# Side-chain swaps in an antibody against glutaredoxin 2

The target is glutaredoxin 2 from Micrococcales: MRRMTAPIGSPDVPAPPDVRVLLLERTGCHLCAEAREVLAGVCGPRGIRWVPVDVDESADLVAAYGELVPVVLVDGVPRGQWRIDPAKVAAAVDVTGS

The starting antibody Fv, numbered sequentially along each chain: VH: QVQLQESGPGLVKPSETLSLTCTVSGFSISLYDLHWVRQAPGKGLEWLGVITYAEKTHYNTPFTSRLTISVDTSKNQFSLKLSSVTAADTAVYYCAREDEGAFEHWGQGTLVTVSS VL: EIVLTQSPDFQSVTPKEKVTITCRASQSVMVMLHWYQQKPDQSPKLLIKHASDLLSGIPSRFSGSGSGTDFTLTINSLEAEDAATYYCQQTLHYPFTFGQGTKLEIK

A model of the two together, with the target as the first chain:
């Protein structure tokens, strides 16, 4: 459950329309402030919106991601967890969904 | 290929400033947290500090008054300066790139000797 | 500052035996604990990240376990080239810290 790849059977994380980047987080998360700073630094200059998702608001999300937070999803795909690599997020957002 | 390479003088006199450069290739220096680690002969690894991708620095407590880590993005390099050195600063100095908290890529290390 | 204490400091081992090295953190580091191997005159080499994730190219005889404060590196069947010094490292909180090292030698 500590791997980058989503577990088999993981729920889709719903995204608002037009939002490519989600940060899965929860209250009491030691690294979530740093993850927010990474997303601000990568997404802000690119004009890309990102949205935090509180996994505690869904039992399915807690089961799939609760021990993995913070997790960054780009276009529905996990691109980093815990200490988020800015480079991995940048590479993912720079790929167009075409 | 991701590569890091330390360079700088191998001999520094006591009380002077130790200055090293890490030159990187295969990645953009502005997208990673970059670290300096040293190892005195026959001793363990000692974390010195980091410059983050946002150019913030954090230094290990014993070094806060003597250590400066900086970056030059135009040259794809980051640097270490350690002032007021003594024989206790004799060590192999490594630069390293952080990947999700772990140091997956290291330079080969450079020995710096502090001696009269 | 988070202190990492490895055990043992030194071990002389026979090839093909199982080796266990422990790392204890003075406070929880969650899974932000990594293991490195260092041979004489070489840079440290990352073996395992996030307590248990084996790096590509590392032999499967290496494994890691634990979370929080108690961590273990296991070499299932020791080979001669595994003679080295092993370090744990935590990267949850600055300053990042290393354990004092465990030196393995072949009998």
């Amino acid at each position: 459950m500590r791997r980058m790849t989503a577990p088999i059977g993981s729920p889709d994380v719903p995204a608002p329309p037009d939002v490519r980047v989600l940060l899965l987080e929860r209250t009491g998360c030691h690294l979530c402030a740093e993850a927010r700073e990474v997303l601000a630094g990568v997404c802000g200059p690119r004009g890309i919106r990102w949205v935090p998702v509180d996994v505690d608001e869904s039992a399915d999300l807690v089961a799939a991601y609760g021990e993995l937070v913070p997790v960054v999803l780009v276009d529905g795909v996990p691109r980093g967890q815990w200490r988020i690599d800015p480079a991995k997020v940048a590479a993912a957002v720079d790929v167009t969904g075409s | 290929q991701v590569q890091l390479q330390e360079s700088g003088p191998g001999l520094v006199k006591p009380s002077e400033t130790l200055s090293l450069t890490c030159t990187v290739s295969g990645f953009s220096i502005s997208l990673y947290d970059l670290h300096w680690v040293r190892q005195a002969p026959g001793k363990g690894l000692e974390w010195l500090g980091v410059i983050t991708y946002a150019e913030k620095t954090h230094y290990n407590t014993p070094f806060t008054s003597r250590l400066t880590i900086s970056v030059d993005t135009s040259k794809n390099q980051f640097s270490l300066k350690l002032s007021s050195v003594t024989a206790a600063d004799t060590a192999v100095y490594y630069c390293a790139r952080e990947d999700e908290g772990a140091f997956e890529h290291w330079g080969q290390g450079t020995l710096v000797t502090v001696s009269s | 500052e988070i202190v990492l204490t490895q055990s043992p400091d030194f071990q002389s081992v026979t090839p093909k035996e199982k080796v266990t090295i422990t790392c204890r953190a003075s406070q929880s580091v969650m899974v932000m604990l990594h293991w490195y191997q260092q041979k004489p005159d070489q840079s440290p080499k990352l073996l395992i990240k996030h307590a248990s994730d084996l790096l590509s190219g590392i032999p499967s005889r290496f494994s890691g376990s634990g979370s929080g404060t108690d961590f273990t590196l296991t070499i299932n069947s020791l080979e001669a080239e595994d003679a080295a010094t092993y370090y744990c490292q935590q990267t949850l909180h600055y300053p990042f810290t290393f354990g004092q090292g465990t030196k393995l030698e072949i009998k």

Every structure and outcome here is a computed prediction, with no measured affinity behind it.

1. In silico, heavy E100L should sharply lower affinity for the target. In the starting design, this CDR-H3 glutamate hydrogen-bonds to the backbone of target Q81, while its own backbone bonds to target D85. Leucine removes a negative charge that sits close to D85, yet the variant cannot be placed reliably on the target. The glutamate's polar contacts seem to outweigh that repulsion, and the start remains the working design.

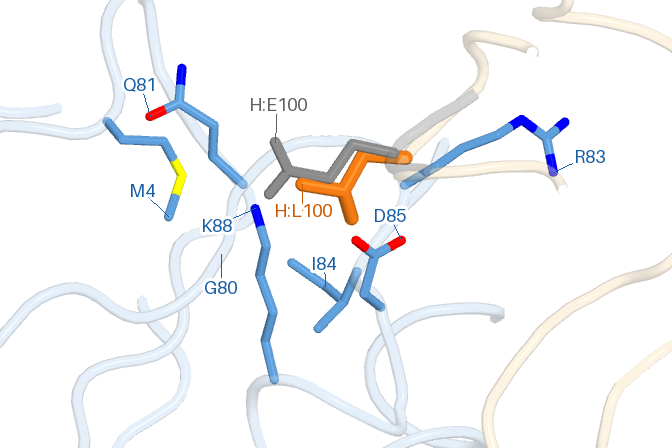
Heavy E100L laid onto the earlier pose, with the old side chain gray, the new one orange and target residues, including Q81 and D85, blue. Only one of the repeated predictions is pictured each time, with dashes for its possible hydrogen bonds; the text goes by what most predictions agree on, which may be fewer bonds.

2. The predicted outcome of light D53E is a large loss in binding. This CDR-L2 aspartate only grazes target R2 and R3. Glutamate keeps the charge and adds one methylene group, but the binding pose becomes uncertain. Such faint contacts do not explain the size of the drop.

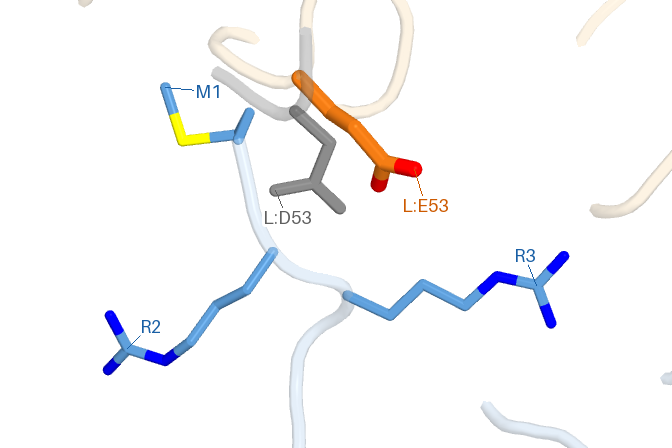
Light D53E beside target M1, R2 and R3.

3. If tested, heavy K56S is expected to come out far behind the working design. The CDR-H2 lysine forms a salt bridge with E37 on a target helix. Serine is short and uncharged, so it cannot replace that bridge, which may be why the variant finds no dependable pose.

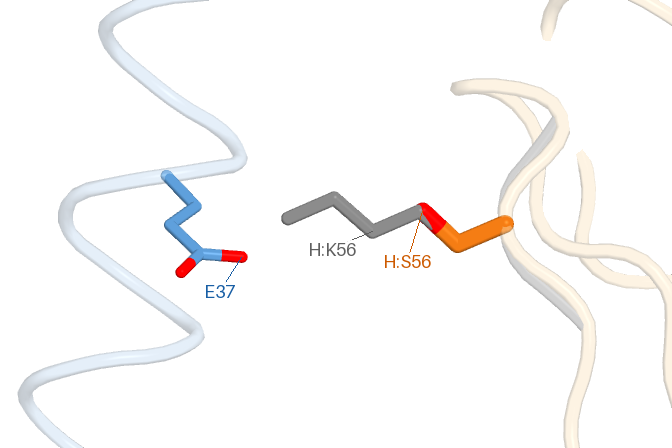
Heavy K56S laid onto the earlier pose, with target E37.

4. With heavy G101A and light A51P together, the modelled interaction is strongly disfavoured. Heavy G101 in CDR-H3 brushes target R83, and light A51 in CDR-L2 brushes target R2; after the swaps, the complex is poorly defined. Losing a glycine and adding a proline both restrict the backbone, so either could distort its loop.

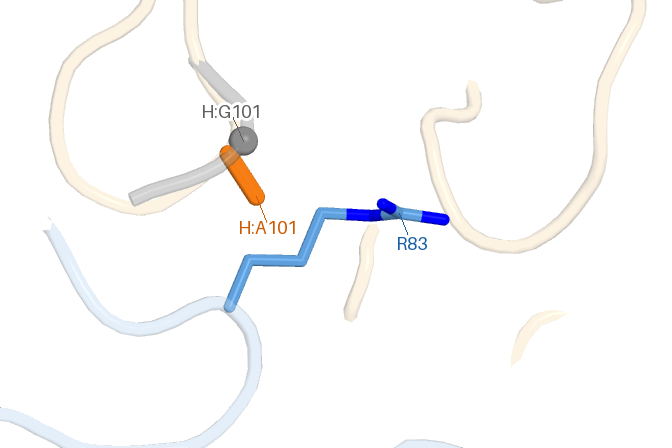
Heavy G101A laid onto the earlier pose, with target R83.

5. Heavy Y32F makes the antibody far inferior to the working design in predicted binding. The CDR-H1 tyrosine rests against target A87. Phenylalanine keeps the ring and drops only the hydroxyl, yet no convincing pose emerges. That hydroxyl has no evident bond to the target, so the contacts leave the loss unexplained.

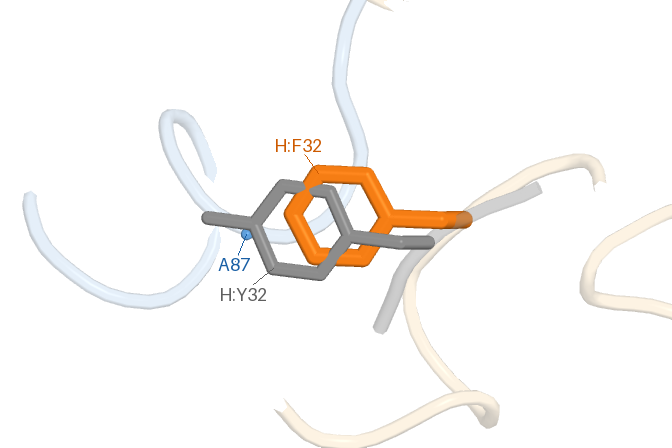
Heavy Y32F beside target A87.

6. Placed in the working design, heavy E100K shifts computed binding sharply for the worse. A positive charge might seem a natural partner for nearby target D85, but the variant has no reliable placement. As with leucine, the likely cost is giving up the glutamate's own contacts, here its hydrogen bond to the backbone of target Q81.

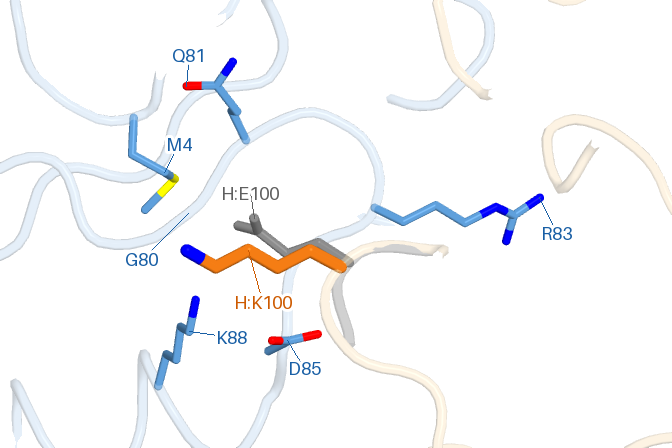
Heavy E100K laid onto the earlier pose, near target Q81, D85 and K88.

7. In silico, light H93D should raise affinity. The CDR-L3 histidine makes only glancing contact with target H30 and R83, whereas aspartate sits against H30 and hydrogen-bonds to it. A compact hydrogen-bond acceptor appears to suit the target's imidazole ring better than a second histidine does. This variant becomes the working design.

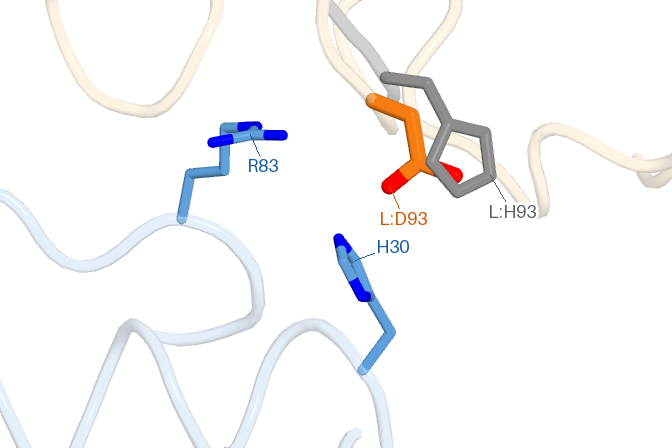
Light H93D with target H30 and R83.

8. Pairing heavy L31H with light M32D gives a large predicted loss. Heavy L31 in CDR-H1 lies against target A87, and light M32 in CDR-L1 nestles among target L31, W82 and R83. With both replaced, the pose is unresolved. Putting polar groups on these largely nonpolar contacts is probably costly, though the blame cannot be divided between the swaps.

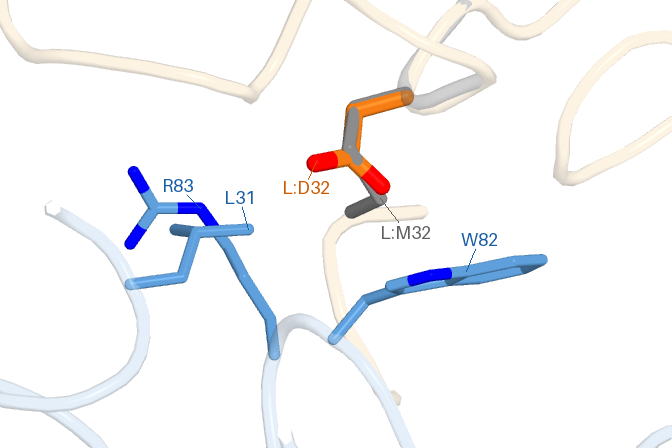
Light M32D laid onto the earlier pose, with target L31, W82 and R83.

9. A variant carrying heavy A54L and light M32L is expected to finish far ahead of the working design. Heavy A54 in CDR-H2 has no lasting target contact, while leucine just reaches target E37 and G41. Light L32 keeps the methionine's contacts with target L31 and W82 but loses the one with R83. The gain could reflect extra reach on the heavy chain, a neater hydrophobic fit on the light chain, or both. Both swaps are carried forward.

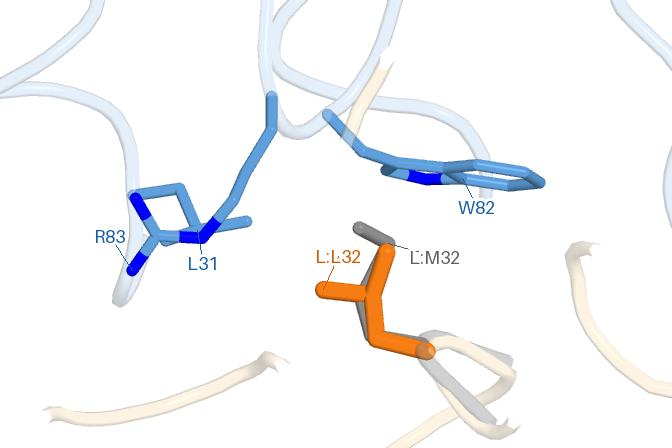
Light M32L with target L31, W82 and R83.

10. Under light L92Y, the modelled interaction is essentially unaffected. The CDR-L3 leucine lies against target H30 and L31, and its backbone hydrogen-bonds to target R83. Tyrosine preserves all of this and adds a backbone hydrogen bond to H30. There seems to be room for a ring but little reward, so the working design keeps leucine.

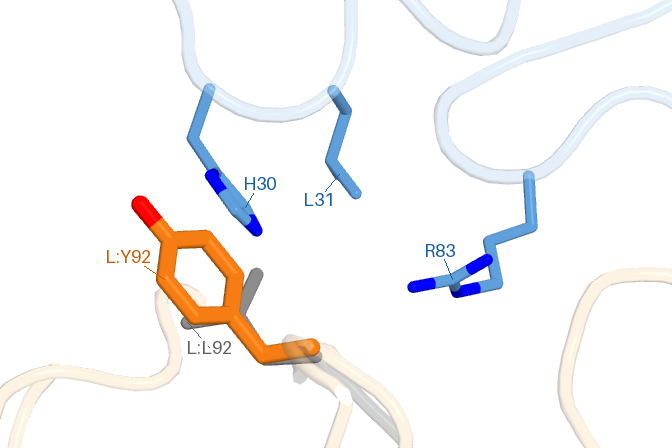
Light L92Y with target H30, L31 and R83.

11. Heavy L54N, added to the working design, shifts predicted binding unfavourably. Leucine's marginal contact with target E37 and G41 disappears with the more polar asparagine. This suggests that even a little nonpolar contact at the edge of the interface is useful, and leucine stays.

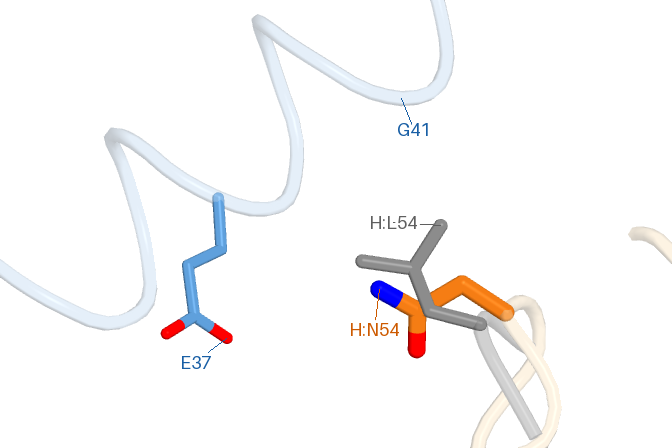
Heavy L54N beside target E37 and G41.

12. By computation, light S52E combined with light L92Q should lower affinity. In CDR-L2, a serine that skims target R2 becomes a glutamate that lies against target R3 and forms a salt bridge with it. Light Q92 still touches target H30, keeps the backbone bond to R83 and gains one to H30, but it loses contact with target L31. That lost hydrophobic contact may outweigh the new polar ones, although neither swap is tried alone. Neither is kept.

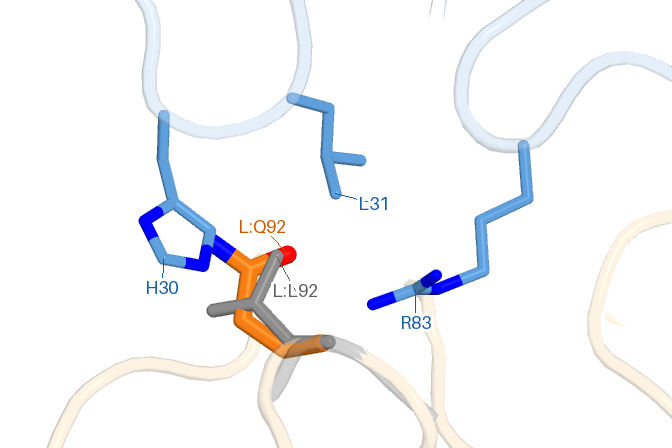
Light L92Q with target H30, L31 and R83.

13. The predicted result of heavy L54Y is a loss in binding. Tyrosine presses against target E37, where leucine only brushes E37 and G41, but the salt bridge between heavy K56 and target E37 disappears. The bulky ring seems to gain its contact at the expense of a more valuable one next door.

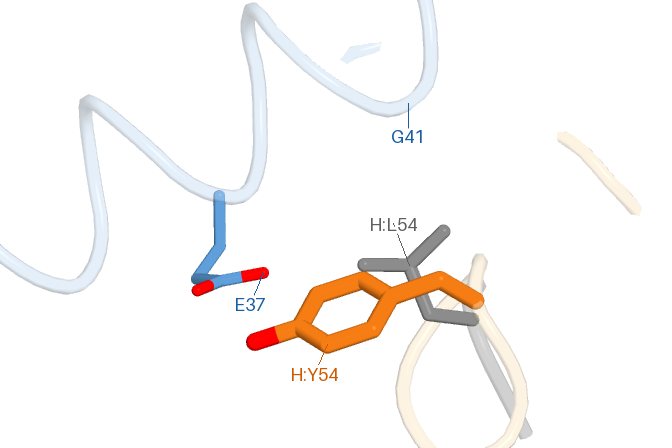
Heavy L54Y beside target E37 and G41.

14. Heavy E100K, now tried in the updated working design, is expected to fall far behind it. Here the glutamate forms a salt bridge with target K88, alongside its backbone hydrogen bond to target D85. Lysine would turn the attraction to K88 into repulsion, a plausible reason why the antibody has no well-defined pose.

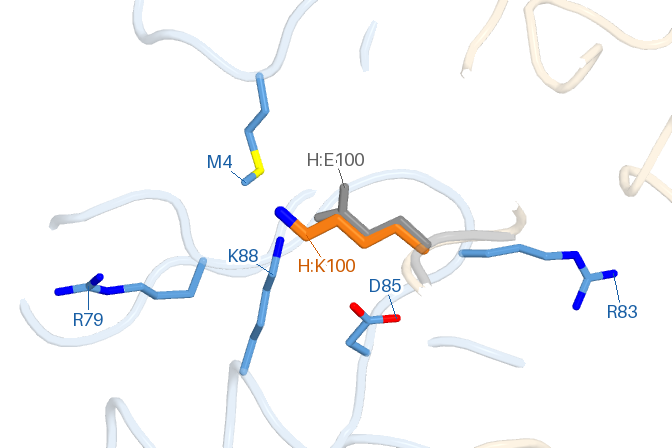
Heavy E100K laid onto the earlier pose, near target R83, D85 and K88.

15. With heavy Y53T and heavy E100Q, the computed interaction is strongly disfavoured. Heavy Y53 in CDR-H2 covers target V38, G41, V42 and P86 and hydrogen-bonds to the backbone of E37 and V38. Threonine is probably too small to span that patch, and neutral glutamine cannot keep the salt bridge to target K88. Either change could account for the lack of a trustworthy pose.

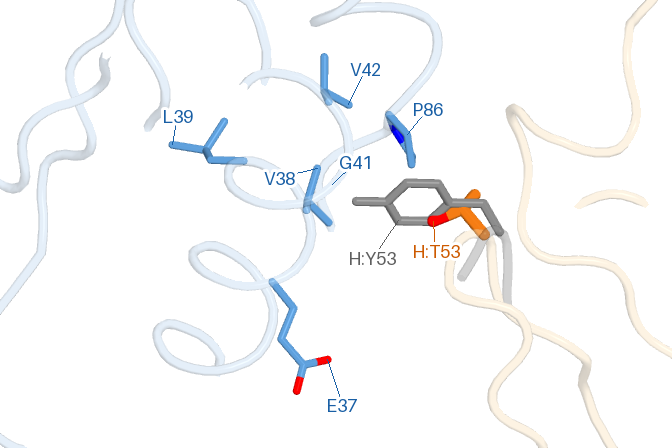
Heavy Y53T laid onto the earlier pose, near target V38, G41, V42 and P86.

16. Heavy Y53F makes the antibody superior to the working design in predicted binding. Phenylalanine gives up the hydrogen bonds to the backbone of target E37 and V38 but still covers V38, G41, V42 and P86. The ring appears to be what this nonpolar patch needs, and the hydroxyl's bonds may not repay the cost of taking it out of water. The swap joins the working design.

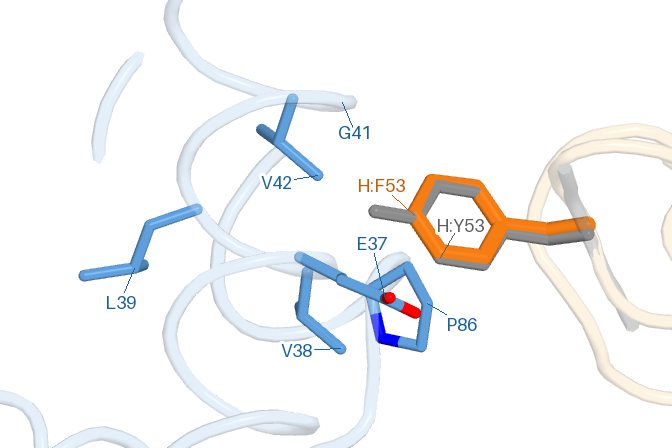
Heavy Y53F with target E37, V38, G41, V42 and P86.

17. In silico, heavy L54Y together with light D53F should reduce affinity. Light D53 has no persistent target contact at this stage, and phenylalanine gains one with target R3. Heavy Y54 again leans on target E37, and again heavy K56 loses its salt bridge there. Since heavy L54Y alone also lowers predicted binding, it is the likelier cause, while the effect of the light swap remains unclear. Both are left out.

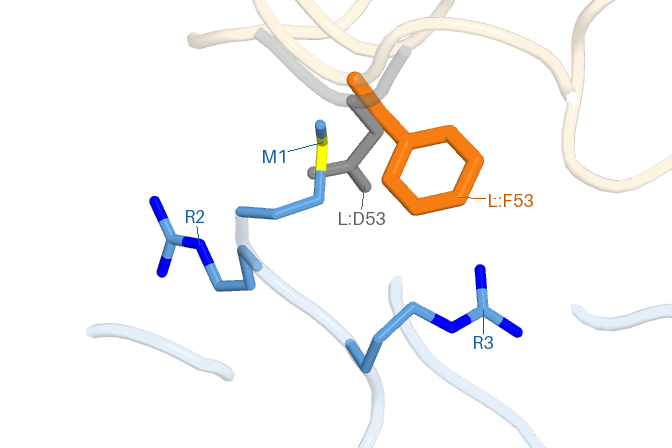
Light D53F beside target M1, R2 and R3.

18. The predicted outcome of light L92F is no appreciable change. Like tyrosine, phenylalanine retains leucine's contacts with target H30 and L31 and the backbone bond to R83, and it adds a backbone bond to H30. Several large hydrophobic side chains apparently serve about equally well here, and leucine is retained.

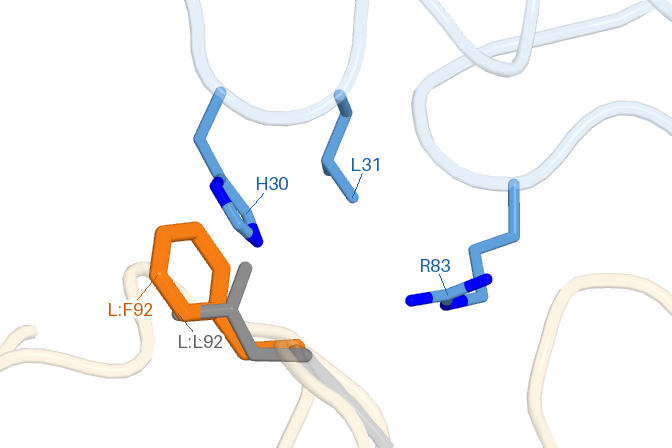
Light L92F with target H30, L31 and R83.

The best design overall carries heavy Y53F and A54L with light M32L and H93D. It has a confidently modelled interface and is predicted to bind far better than the start.

Its sequence: VH: QVQLQESGPGLVKPSETLSLTCTVSGFSISLYDLHWVRQAPGKGLEWLGVITFLEKTHYNTPFTSRLTISVDTSKNQFSLKLSSVTAADTAVYYCAREDEGAFEHWGQGTLVTVSS VL: EIVLTQSPDFQSVTPKEKVTITCRASQSVMVLLHWYQQKPDQSPKLLIKHASDLLSGIPSRFSGSGSGTDFTLTINSLEAEDAATYYCQQTLDYPFTFGQGTKLEIK

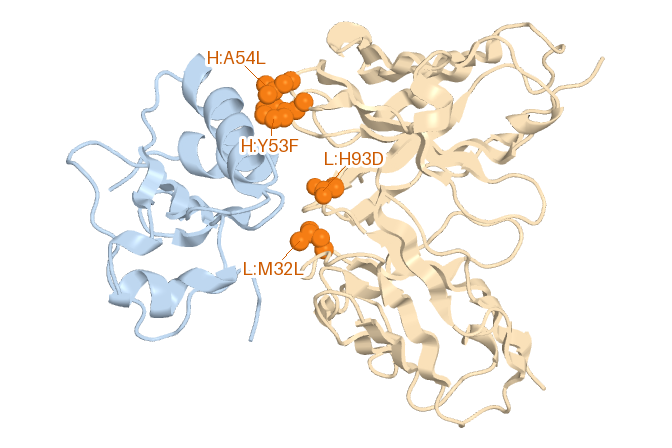
The whole final complex, with the target pale blue, the antibody pale orange and the side chains that differ from the start as orange spheres.

For this target, the predictions favour two hydrophobic contact areas flanked by specific polar partners. On the heavy chain, they favour phenylalanine at 53 over target V38, G41, V42 and P86, with heavy L31 and Y32 against target A87. At heavy 54, leucine is preferred to either asparagine or tyrosine. Heavy K56 and E100 supply the complementary charges for target E37 and K88, and every variant that replaces either fares much worse.

On the light chain, the predictions favour a nonpolar residue at 32 against target L31 and W82, though leucine's advantage is seen only together with heavy A54L. Light V31 and H50 also meet target W82, while light T91 and F96 engage target R83. Light 93 does better with aspartate as a hydrogen-bond partner for target H30. Light 92 accepts leucine, phenylalanine or tyrosine, all of which reach target L31.

The predictions argue against putting polar side chains on the hydrophobic contacts, crowding the heavy K56 salt bridge, or combining heavy G101A with light A51P. They also counsel care with swaps that look conservative: light D53E and heavy Y32F are both very costly, even though the same tyrosine-to-phenylalanine change is favoured at heavy 53.